# Reading changes in a minibinder against an exonuclease domain-containing protein

The binder covers a surface where helices meet strands on its target, an exonuclease domain-containing protein from Alphaproteobacteria. Glycines and alanines lie beside larger nonpolar side chains there, with aspartates in the bordering loops.

Target sequence: MLVDLEYTSWQGAMARGWSRPDEHRELVQIGAVHLDAGKGFSEIAALDILVRPERNPVLSDYFVALTGITNERLAAGGTDLPTALGALVGFSDGAPCHSNGADGAVVAENCALLAIDNPLPETQWRDIAPALQDLLGRREVSSADIPALLGLPAPGPAHDALADARAIAAGLRHWRLRGVI

The starting design is a helical minibinder of 68 residues: MAADRLELLREFLEELRARVPREVRRRAFAAFYQLLQRSFAGRENRERIRREYRRLLEELREAFRRQR

This is the structural model for those sequences.
Amino acid sequence: MLVDLEYTSWQGAMARGWSRPDEHRELVQIGAVHLDAGKGFSEIAALDILVRPERNPVLSDYFVALTGITNERLAAGGTDLPTALGALVGFSDGAPCHSNGADGAVVAENCALLAIDNPLPETQWRDIAPALQDLLGRREVSSADIPALLGLPAPGPAHDALADARAIAAGLRHWRLRGVI
Amino acid sequence: MAADRLELLREFLEELRARVPREVRRRAFAAFYQLLQRSFAGRENRERIRREYRRLLEELREAFRRQR
């Protein structure tokens, strides 16, 4: 299962490492896809989960501009973190979570922040960033950039967690078709 | 309300694992989650959500009872 995350951010927060007192990496979106490796990484199913952050419940203008996730969309379709993670566990159906980066650490950070049990411990996560870097010959690879780097159409807007997970999937299908993986 | 959502989710997962073949279970779960998501605005009647979820389960049972 491929997983991508969007979490609360502000201008300059990444460069600061979210170091300001009120800056947290709170989950706002979880995008997940199941692929059939035996059928050329065709998509089996997809899930889009919106999460209401607790420390910073109002999304910044920077985050809204970056992701297109509005406060209104979050009010309509967002849920609490325990329900959101329970949904991801259920959708996983026992499969590990593959991510471009240390997304398991972000989930653990959210669970610690809210003092809840983590249903997806780090042993359930596999960081595929090294494999993607090797396949592309690049050290820093955004998931959203993979289709363009391969001459493929984008599956959706950048900084949408489901579209970004599908962008990785498009790369996997491309490399499978060419016998590289 | 949050506890209620997680209980409904767990209830559906148990039924899904007992009644739905593995090859379609992930799609069936995604469909259920979209139904449950309608309740997140805080105004949806949870009894209506439970009725629609039971209808979805029954349709899935019928579809697979004849296959395998």
């Amino acid at each position: 299962m491929l997983v991508d995350l969007e979490y609360t951010s502000w201008q300059g927060a990444m460069a600061r490492g979210w170091s300001r007192p009120d800056e947290h990496r709170e989950l706002v979106q979880i995008g997940a896809v199941h692929l059939d490796a035996g059928k050329g990484f065709s998509e089996i199913a997809a899930l889009d989960i919106l999460v209401r952050p607790e420390r910073n419940p109002v999304l910044s203008d920077y985050f809204v501009a970056l992701t297109g996730i509005t406060n209104e969309r979050l009010a309509a379709g967002g849920t609490d973190l325990p329900t959101a993670l329970g949904a991801l566990v259920g959708f996983s159906d026992g499969a590990p979570c593959h991510s471009n980066g240390a997304d398991g650490a972000v989930v653990a950070e959210n669970c610690a922040l809210l003092a809840i049990d983590n249903p997806l411990p780090e042993t359930q996560w596999r960081d595929i960033a090294p494999a993607l870097q090797d396949l592309l010959g690049r050290r820093e690879v955004s998931s959203a950039d993979i289709p363009a780097l391969l001459g493929l159409p984008a599956p959706g807007p950048a900084h949408d967690a489901l579209a970004d997970a599908r962008a990785i999937a498009a790369g996997l299908r491309h490399w499978r078709l060419r016998g590289v993986i | 309300m949050a506890a209620d959502r997680l209980e409904l989710l767990r209830e559906f997962l148990e039924e899904l694992r007992a009644r739905v073949p593995r090859e379609v279970r992930r799609r069936a779960f995604a469909a259920f989650y979209q139904l449950l998501q309608r309740s997140f605005a805080g105004r949806e009647n949870r009894e209506r959500i439970r009725r629609e979820y039971r209808r979805l389960l029954e349709e899935l049972r019928e579809a697979f009872r004849r296959q395998r």

All structures and effects on binding here are computed, so treat them as plausible estimates rather than measurements. Each variant is made from the running best, initially the starting design. Residues belong to the binder unless marked as the target's.

## 1. F29H and Q37L

Is F29H with Q37L harmful or helpful?

Very harmful, the prediction suggests. On helix 2, F29 rests against target A87, G90 and F91, while Q37 hydrogen-bonds to the backbone of target G77. Histidine brings polarity to a nonpolar patch, and leucine's side chain cannot make that bond. Either could explain why the variant has no reliable placement on the target.

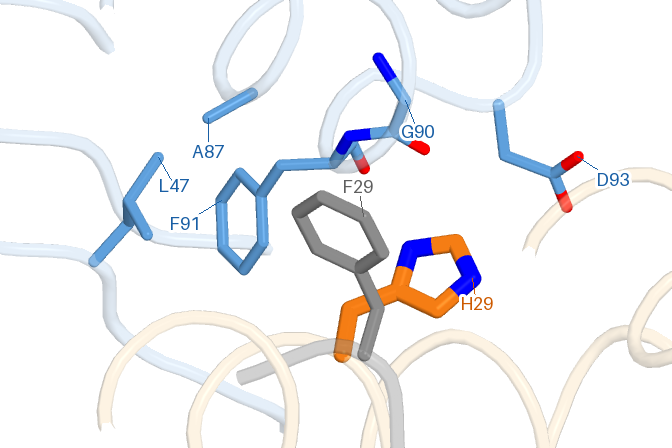
F29H beside target A87, G90 and F91, with the old side chain gray, the new one orange and target residues blue. Here and below, any dashes link polar atoms that lie close in one sampled model; the text counts only contacts that most of the models share.

## 2. L6Q and R27I

Would you rate L6Q with R27I as positive, negative or null for affinity?

Strongly negative, as modelled. L6 on helix 1 touches target P82, and R27 on helix 2 lies along target I44 and A45, hydrogen-bonding to the former's backbone. The new contacts are uncertain, but glutamine is less hydrophobic than leucine, and isoleucine lacks arginine's reach and donors.

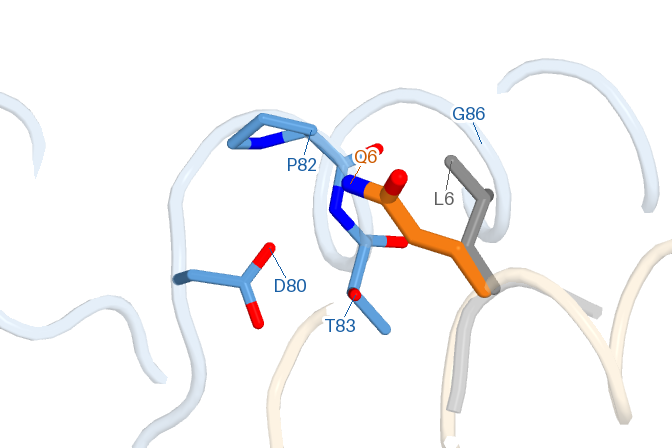
L6Q near target P82 and T83, overlaid on the earlier design's pose.

## 3. R27V and Y33L

Is the variant with R27V and Y33L an improvement over the running best?

No, it is predicted to be a large step backward, with no settled binding position. Y33 on helix 2 spans target L47, I49 and A87. Leucine may be too small to cover that patch, and valine cannot supply R27's hydrogen bond.

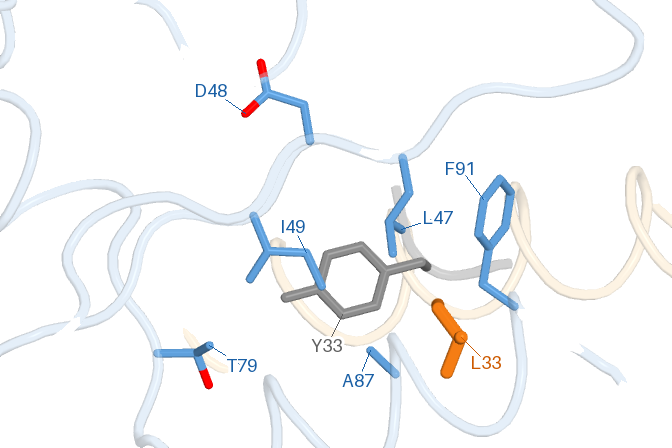
Y33L with target L47, I49 and A87.

## 4. R27N and F29H

Would the variant with R27N and F29H bind better or worse than the running best?

Far worse, by prediction. Its contacts cannot be trusted, but asparagine may fall short of target I44, and histidine may suit target F91 less well than phenylalanine does. F29H again has a companion, so its own cost remains unknown.

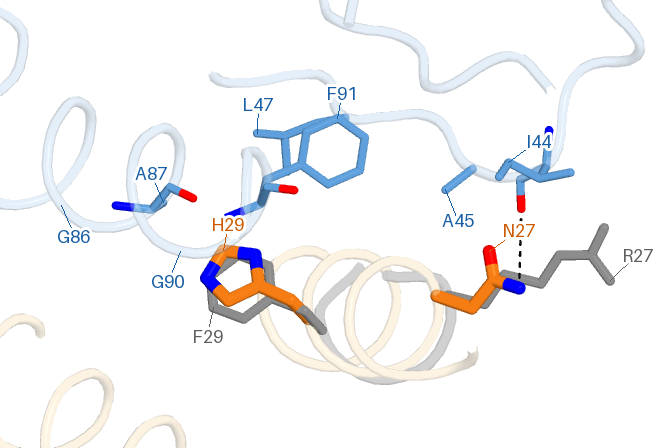
F29H and R27N with target I44, A45, A87 and F91.

## 5. Q37N and F40Y

What happens to affinity when Q37N and F40Y are introduced?

Predicted affinity falls sharply, and no clear docking emerges. Q37 and its helix 2 neighbour F40 together cover target G77, G78 and T79. Both changes look conservative, yet a shorter amide could miss the backbone, and an added hydroxyl could crowd a close fit.

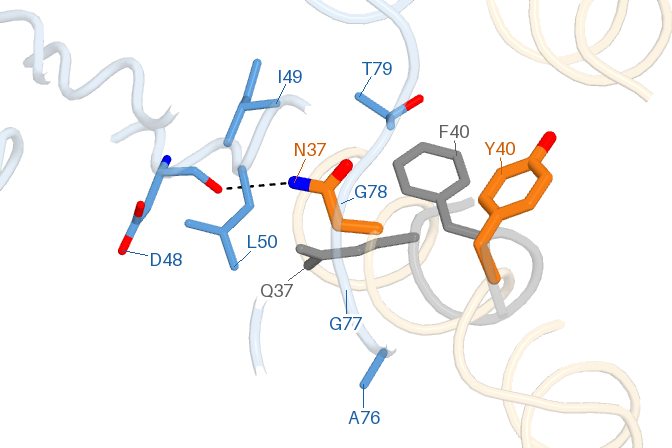
Q37N and F40Y beside target G77, G78 and T79.

## 6. Y33N and Q37Y

How would you characterise the effect of Y33N with Q37Y?

Highly unfavourable: modelled binding suffers, and the binder's position becomes uncertain. Small, polar asparagine probably covers target L47 and I49 poorly compared with Y33's ring, while a bulky tyrosine may not fit where Q37 meets target G77.

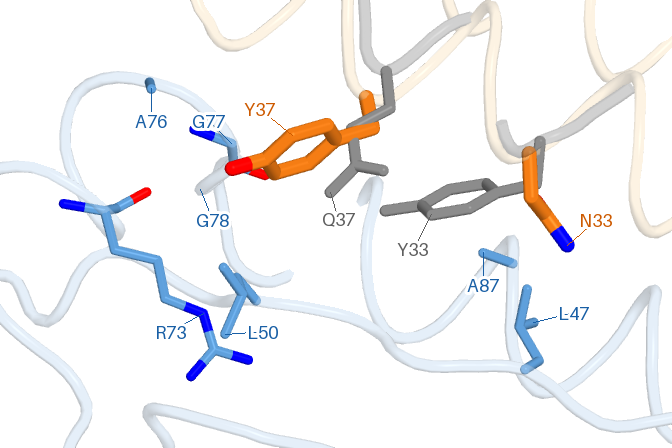
Y33N and Q37Y near target L47, G77 and A87, overlaid on the earlier design's pose.

## 7. L13F and R27A

Is L13F with R27A harmful or helpful?

Apparently very harmful to predicted binding. L13 on helix 1 sits against target G90, which has no side chain, so a larger ring might push the helices apart. Alanine also removes most of the side chain that reaches target I44. No dependable complex is available to check either idea.

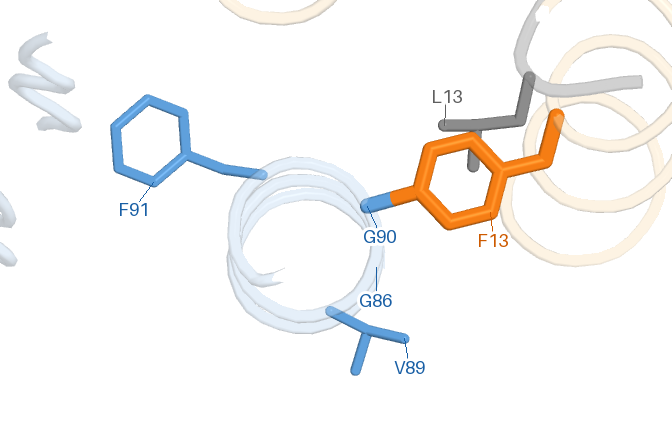
L13F with target G86, V89 and G90.

## 8. R26F and F40T

Do R26F and F40T together rate as positive, negative or null for affinity?

Strongly negative, in the computed outcome. R26 on helix 2 touches target H34 and forms a salt bridge with target D93. Phenylalanine removes that charge, and threonine offers much less surface than F40 to target G78 and T79. Where the new side chains settle is unresolved.

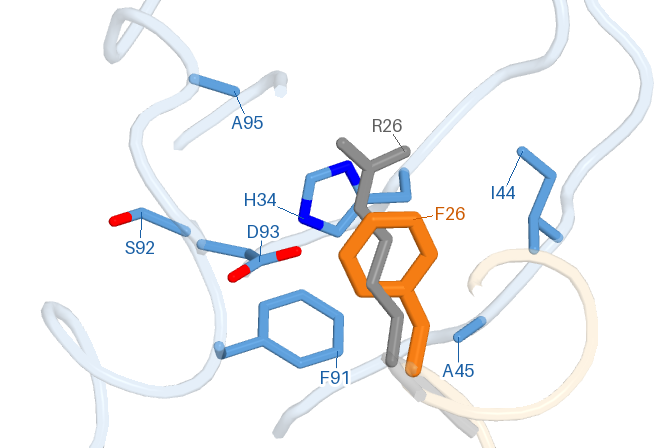
R26F with target H34, F91 and D93.

## 9. R25N and R27W

Does the variant with R25N and R27W improve on the running best?

No, a major step backward is predicted, without a convincing placement. R25 on helix 2 forms a salt bridge with target D93, which neutral asparagine cannot replace. Rigid, bulky tryptophan may also fit poorly where flexible R27 follows the target's strand.

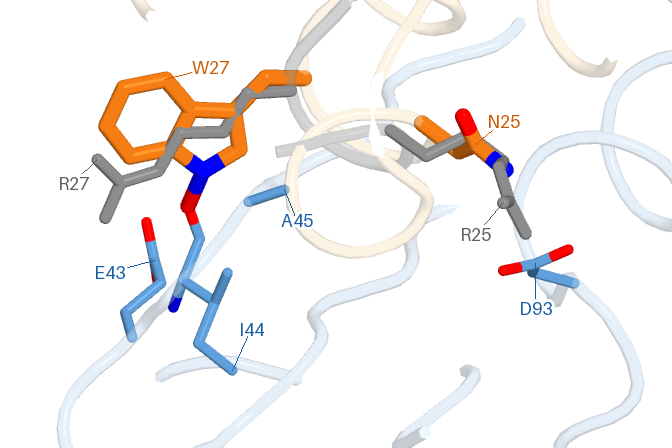
R27W and R25N with target I44, A45 and D93.

## 10. R26P and N45S

Would the variant with R26P and N45S bind better or worse?

Better, by prediction, and it becomes the running best. P26 keeps the contact with target H34 but gives up the salt bridge to target D93. Loop position 45 has no lasting target contact before or after. Elsewhere, F29 gains target L47 and R27 loses target A45. Proline early in helix 2 may adjust how that helix sits, though neither change is tested alone.

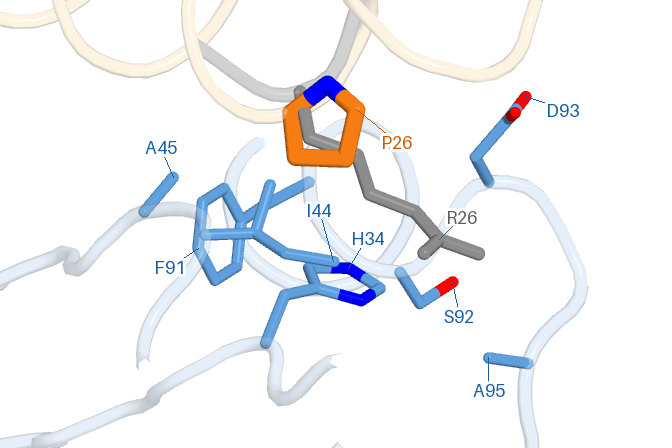
R26P with target H34, F91 and D93.

## 11. R10L and R22K

What happens to affinity with R10L and R22K?

Computed affinity falls. In the running best, loop residue R22 holds target D93 by both a salt bridge and a hydrogen bond to its backbone. Lysine keeps only the bridge, perhaps because it lacks arginine's broad, forked tip. Position 10 on helix 1 makes no steady contact either way. R5 also loses its hydrogen bond to target T79 and salt bridge to target D80.

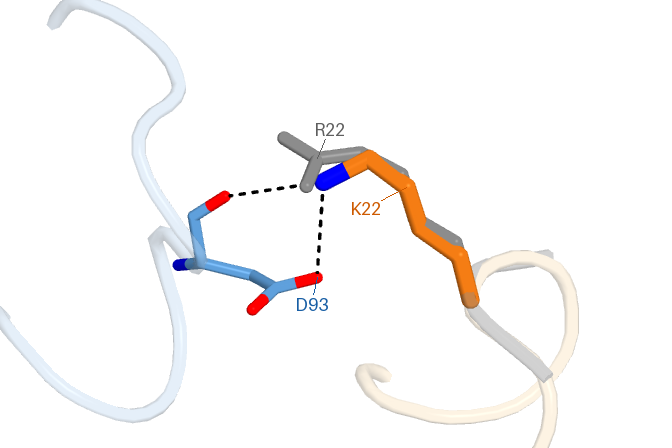
R22K beside target D93.

## 12. A2V and L6F

How would you describe the effect of A2V with L6F?

Unfavourable: binding is expected to suffer. Near the start of helix 1, V2 touches target D80 as alanine does. L6 reaches target P82 and T83 in the running best, but F6 keeps only the proline. R5 again loses its bonds to target T79 and D80, suggesting that added bulk shifts this end of the helix.

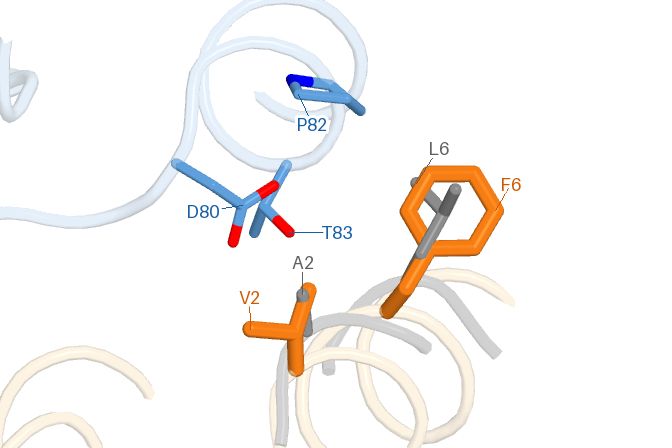
L6F and A2V with target D80, P82 and T83.

## 13. R17N and A30D

Is R17N with A30D harmful or helpful?

Severely harmful, as modelled, leaving the binding position in doubt. R17 on helix 1 has no regular partner on the target, while A30 on helix 2 just grazes target A46, L47 and F91. Burying a charge among those nonpolar residues is a likely cost, although asparagine could also weaken helix 1.

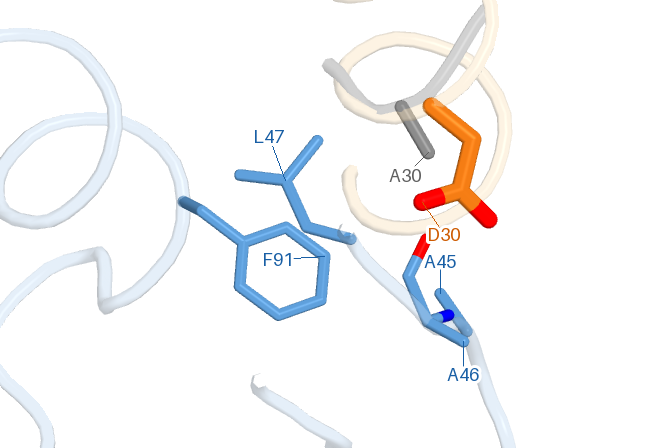
A30D near target A46, L47 and F91, overlaid on the earlier design's pose.

## 14. L6I and F29L

Would you rate L6I with F29L as positive, negative or null?

Strongly negative for predicted affinity. I6 retains target P82 and T83. L29 retains target A87, G90 and F91 but misses target L47. P26 picks up target F91, while R5 loses its hydrogen bond to target T79 and R27 leaves target I44. The ring's reach at position 29 may matter, but L6I could contribute too.

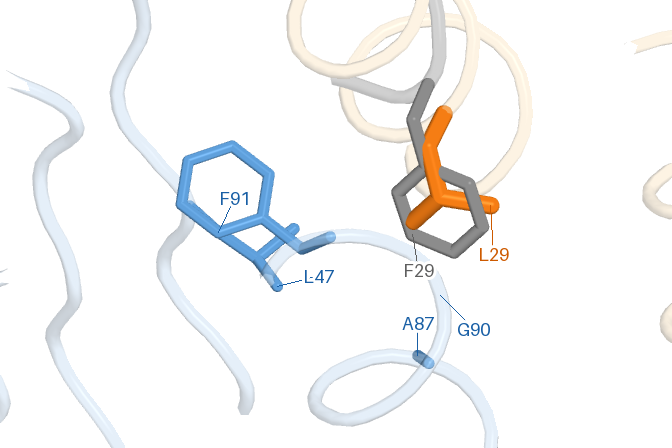
F29L with target L47, A87, G90 and F91.

## 15. Q34P and R61L

Is the variant with Q34P and R61L an improvement over the running best?

Yes, a predicted improvement, and both changes carry forward. Neither position 34 on helix 2 nor position 61 on helix 3 steadily contacts the target, before or after. L9 and F40 both gain contact with target T83, while R5 loses its hydrogen bond to target T79. Proline usually disturbs a helix and might bend this one usefully, but the contacts do not establish the cause.

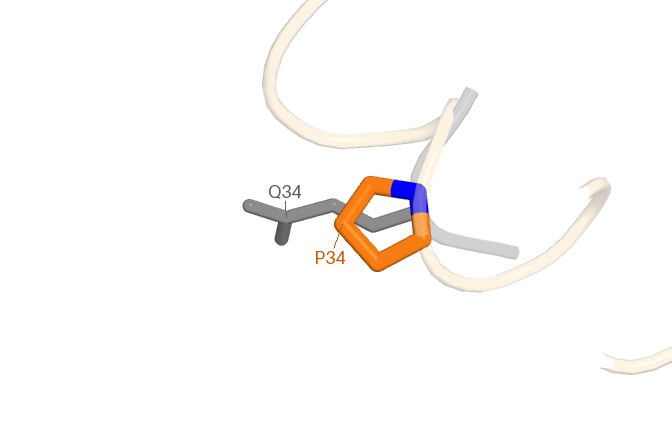
Q34P, with no target residue close enough to be drawn.

## 16. L9Y and R27I

Would the variant with L9Y and R27I bind better or worse than the running best?

Much worse, according to the prediction, which finds no reliable arrangement. L9 on helix 1 nestles against target T83, G86 and A87, where tyrosine is probably too large. R27 now only rests on target I44, and the shorter, branched isoleucine may not reproduce that contact.

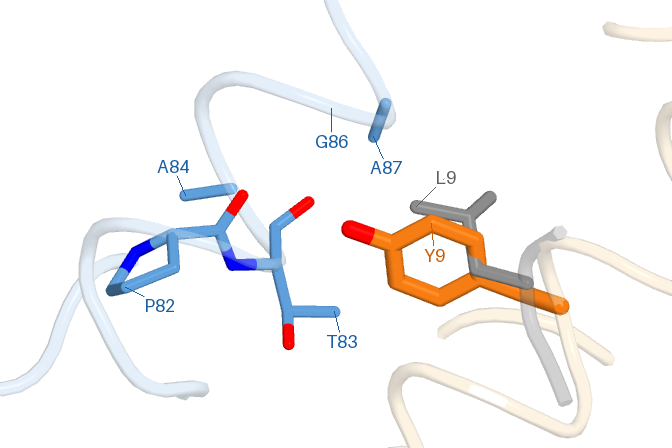
L9Y near target T83, G86 and A87, overlaid on the earlier design's pose.

## What this target wants from a binder

The overall best design carries R26P, Q34P, N45S and R61L, and is predicted to bind far better than the start.

Its sequence: MAADRLELLREFLEELRARVPREVRPRAFAAFYPLLQRSFAGRESRERIRREYRRLLEELLEAFRRQR

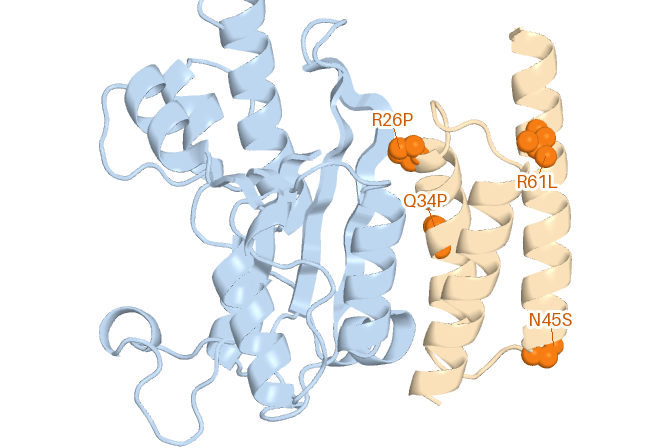
The final complex, with the target pale blue, the binder pale orange and side chains that differ from the start as orange spheres.

The predictions favour an aromatic face on helix 2: F29 against target L47, A87 and F91, Y33 against target L47, I49 and A87, and F40 against target G78, T79 and T83. On helix 1, they favour leucines at positions 9 and 13, lying against the small residues of the target's helix, and a small A2 beside target D80.

Around this core, they favour long polar side chains. R22 and R25 pair with target D93, and Q37 bonds to the backbone of target G77. R5 pairs with target D80, despite the like charge of target R52 nearby. R27 rests on target I44, and every variant replacing it fares far worse, though always with a second change.

Both predicted gains come from pairs that put a proline in helix 2, preserve the aromatic face and extend its packing. Because all changes are paired, preferences for single residues remain inferences. With that caution, the predictions favour avoiding smaller or more polar replacements for the aromatics, extra bulk on the contact face of helix 1, a negative charge at position 30, and the loss of arginine at position 22, 25 or 27.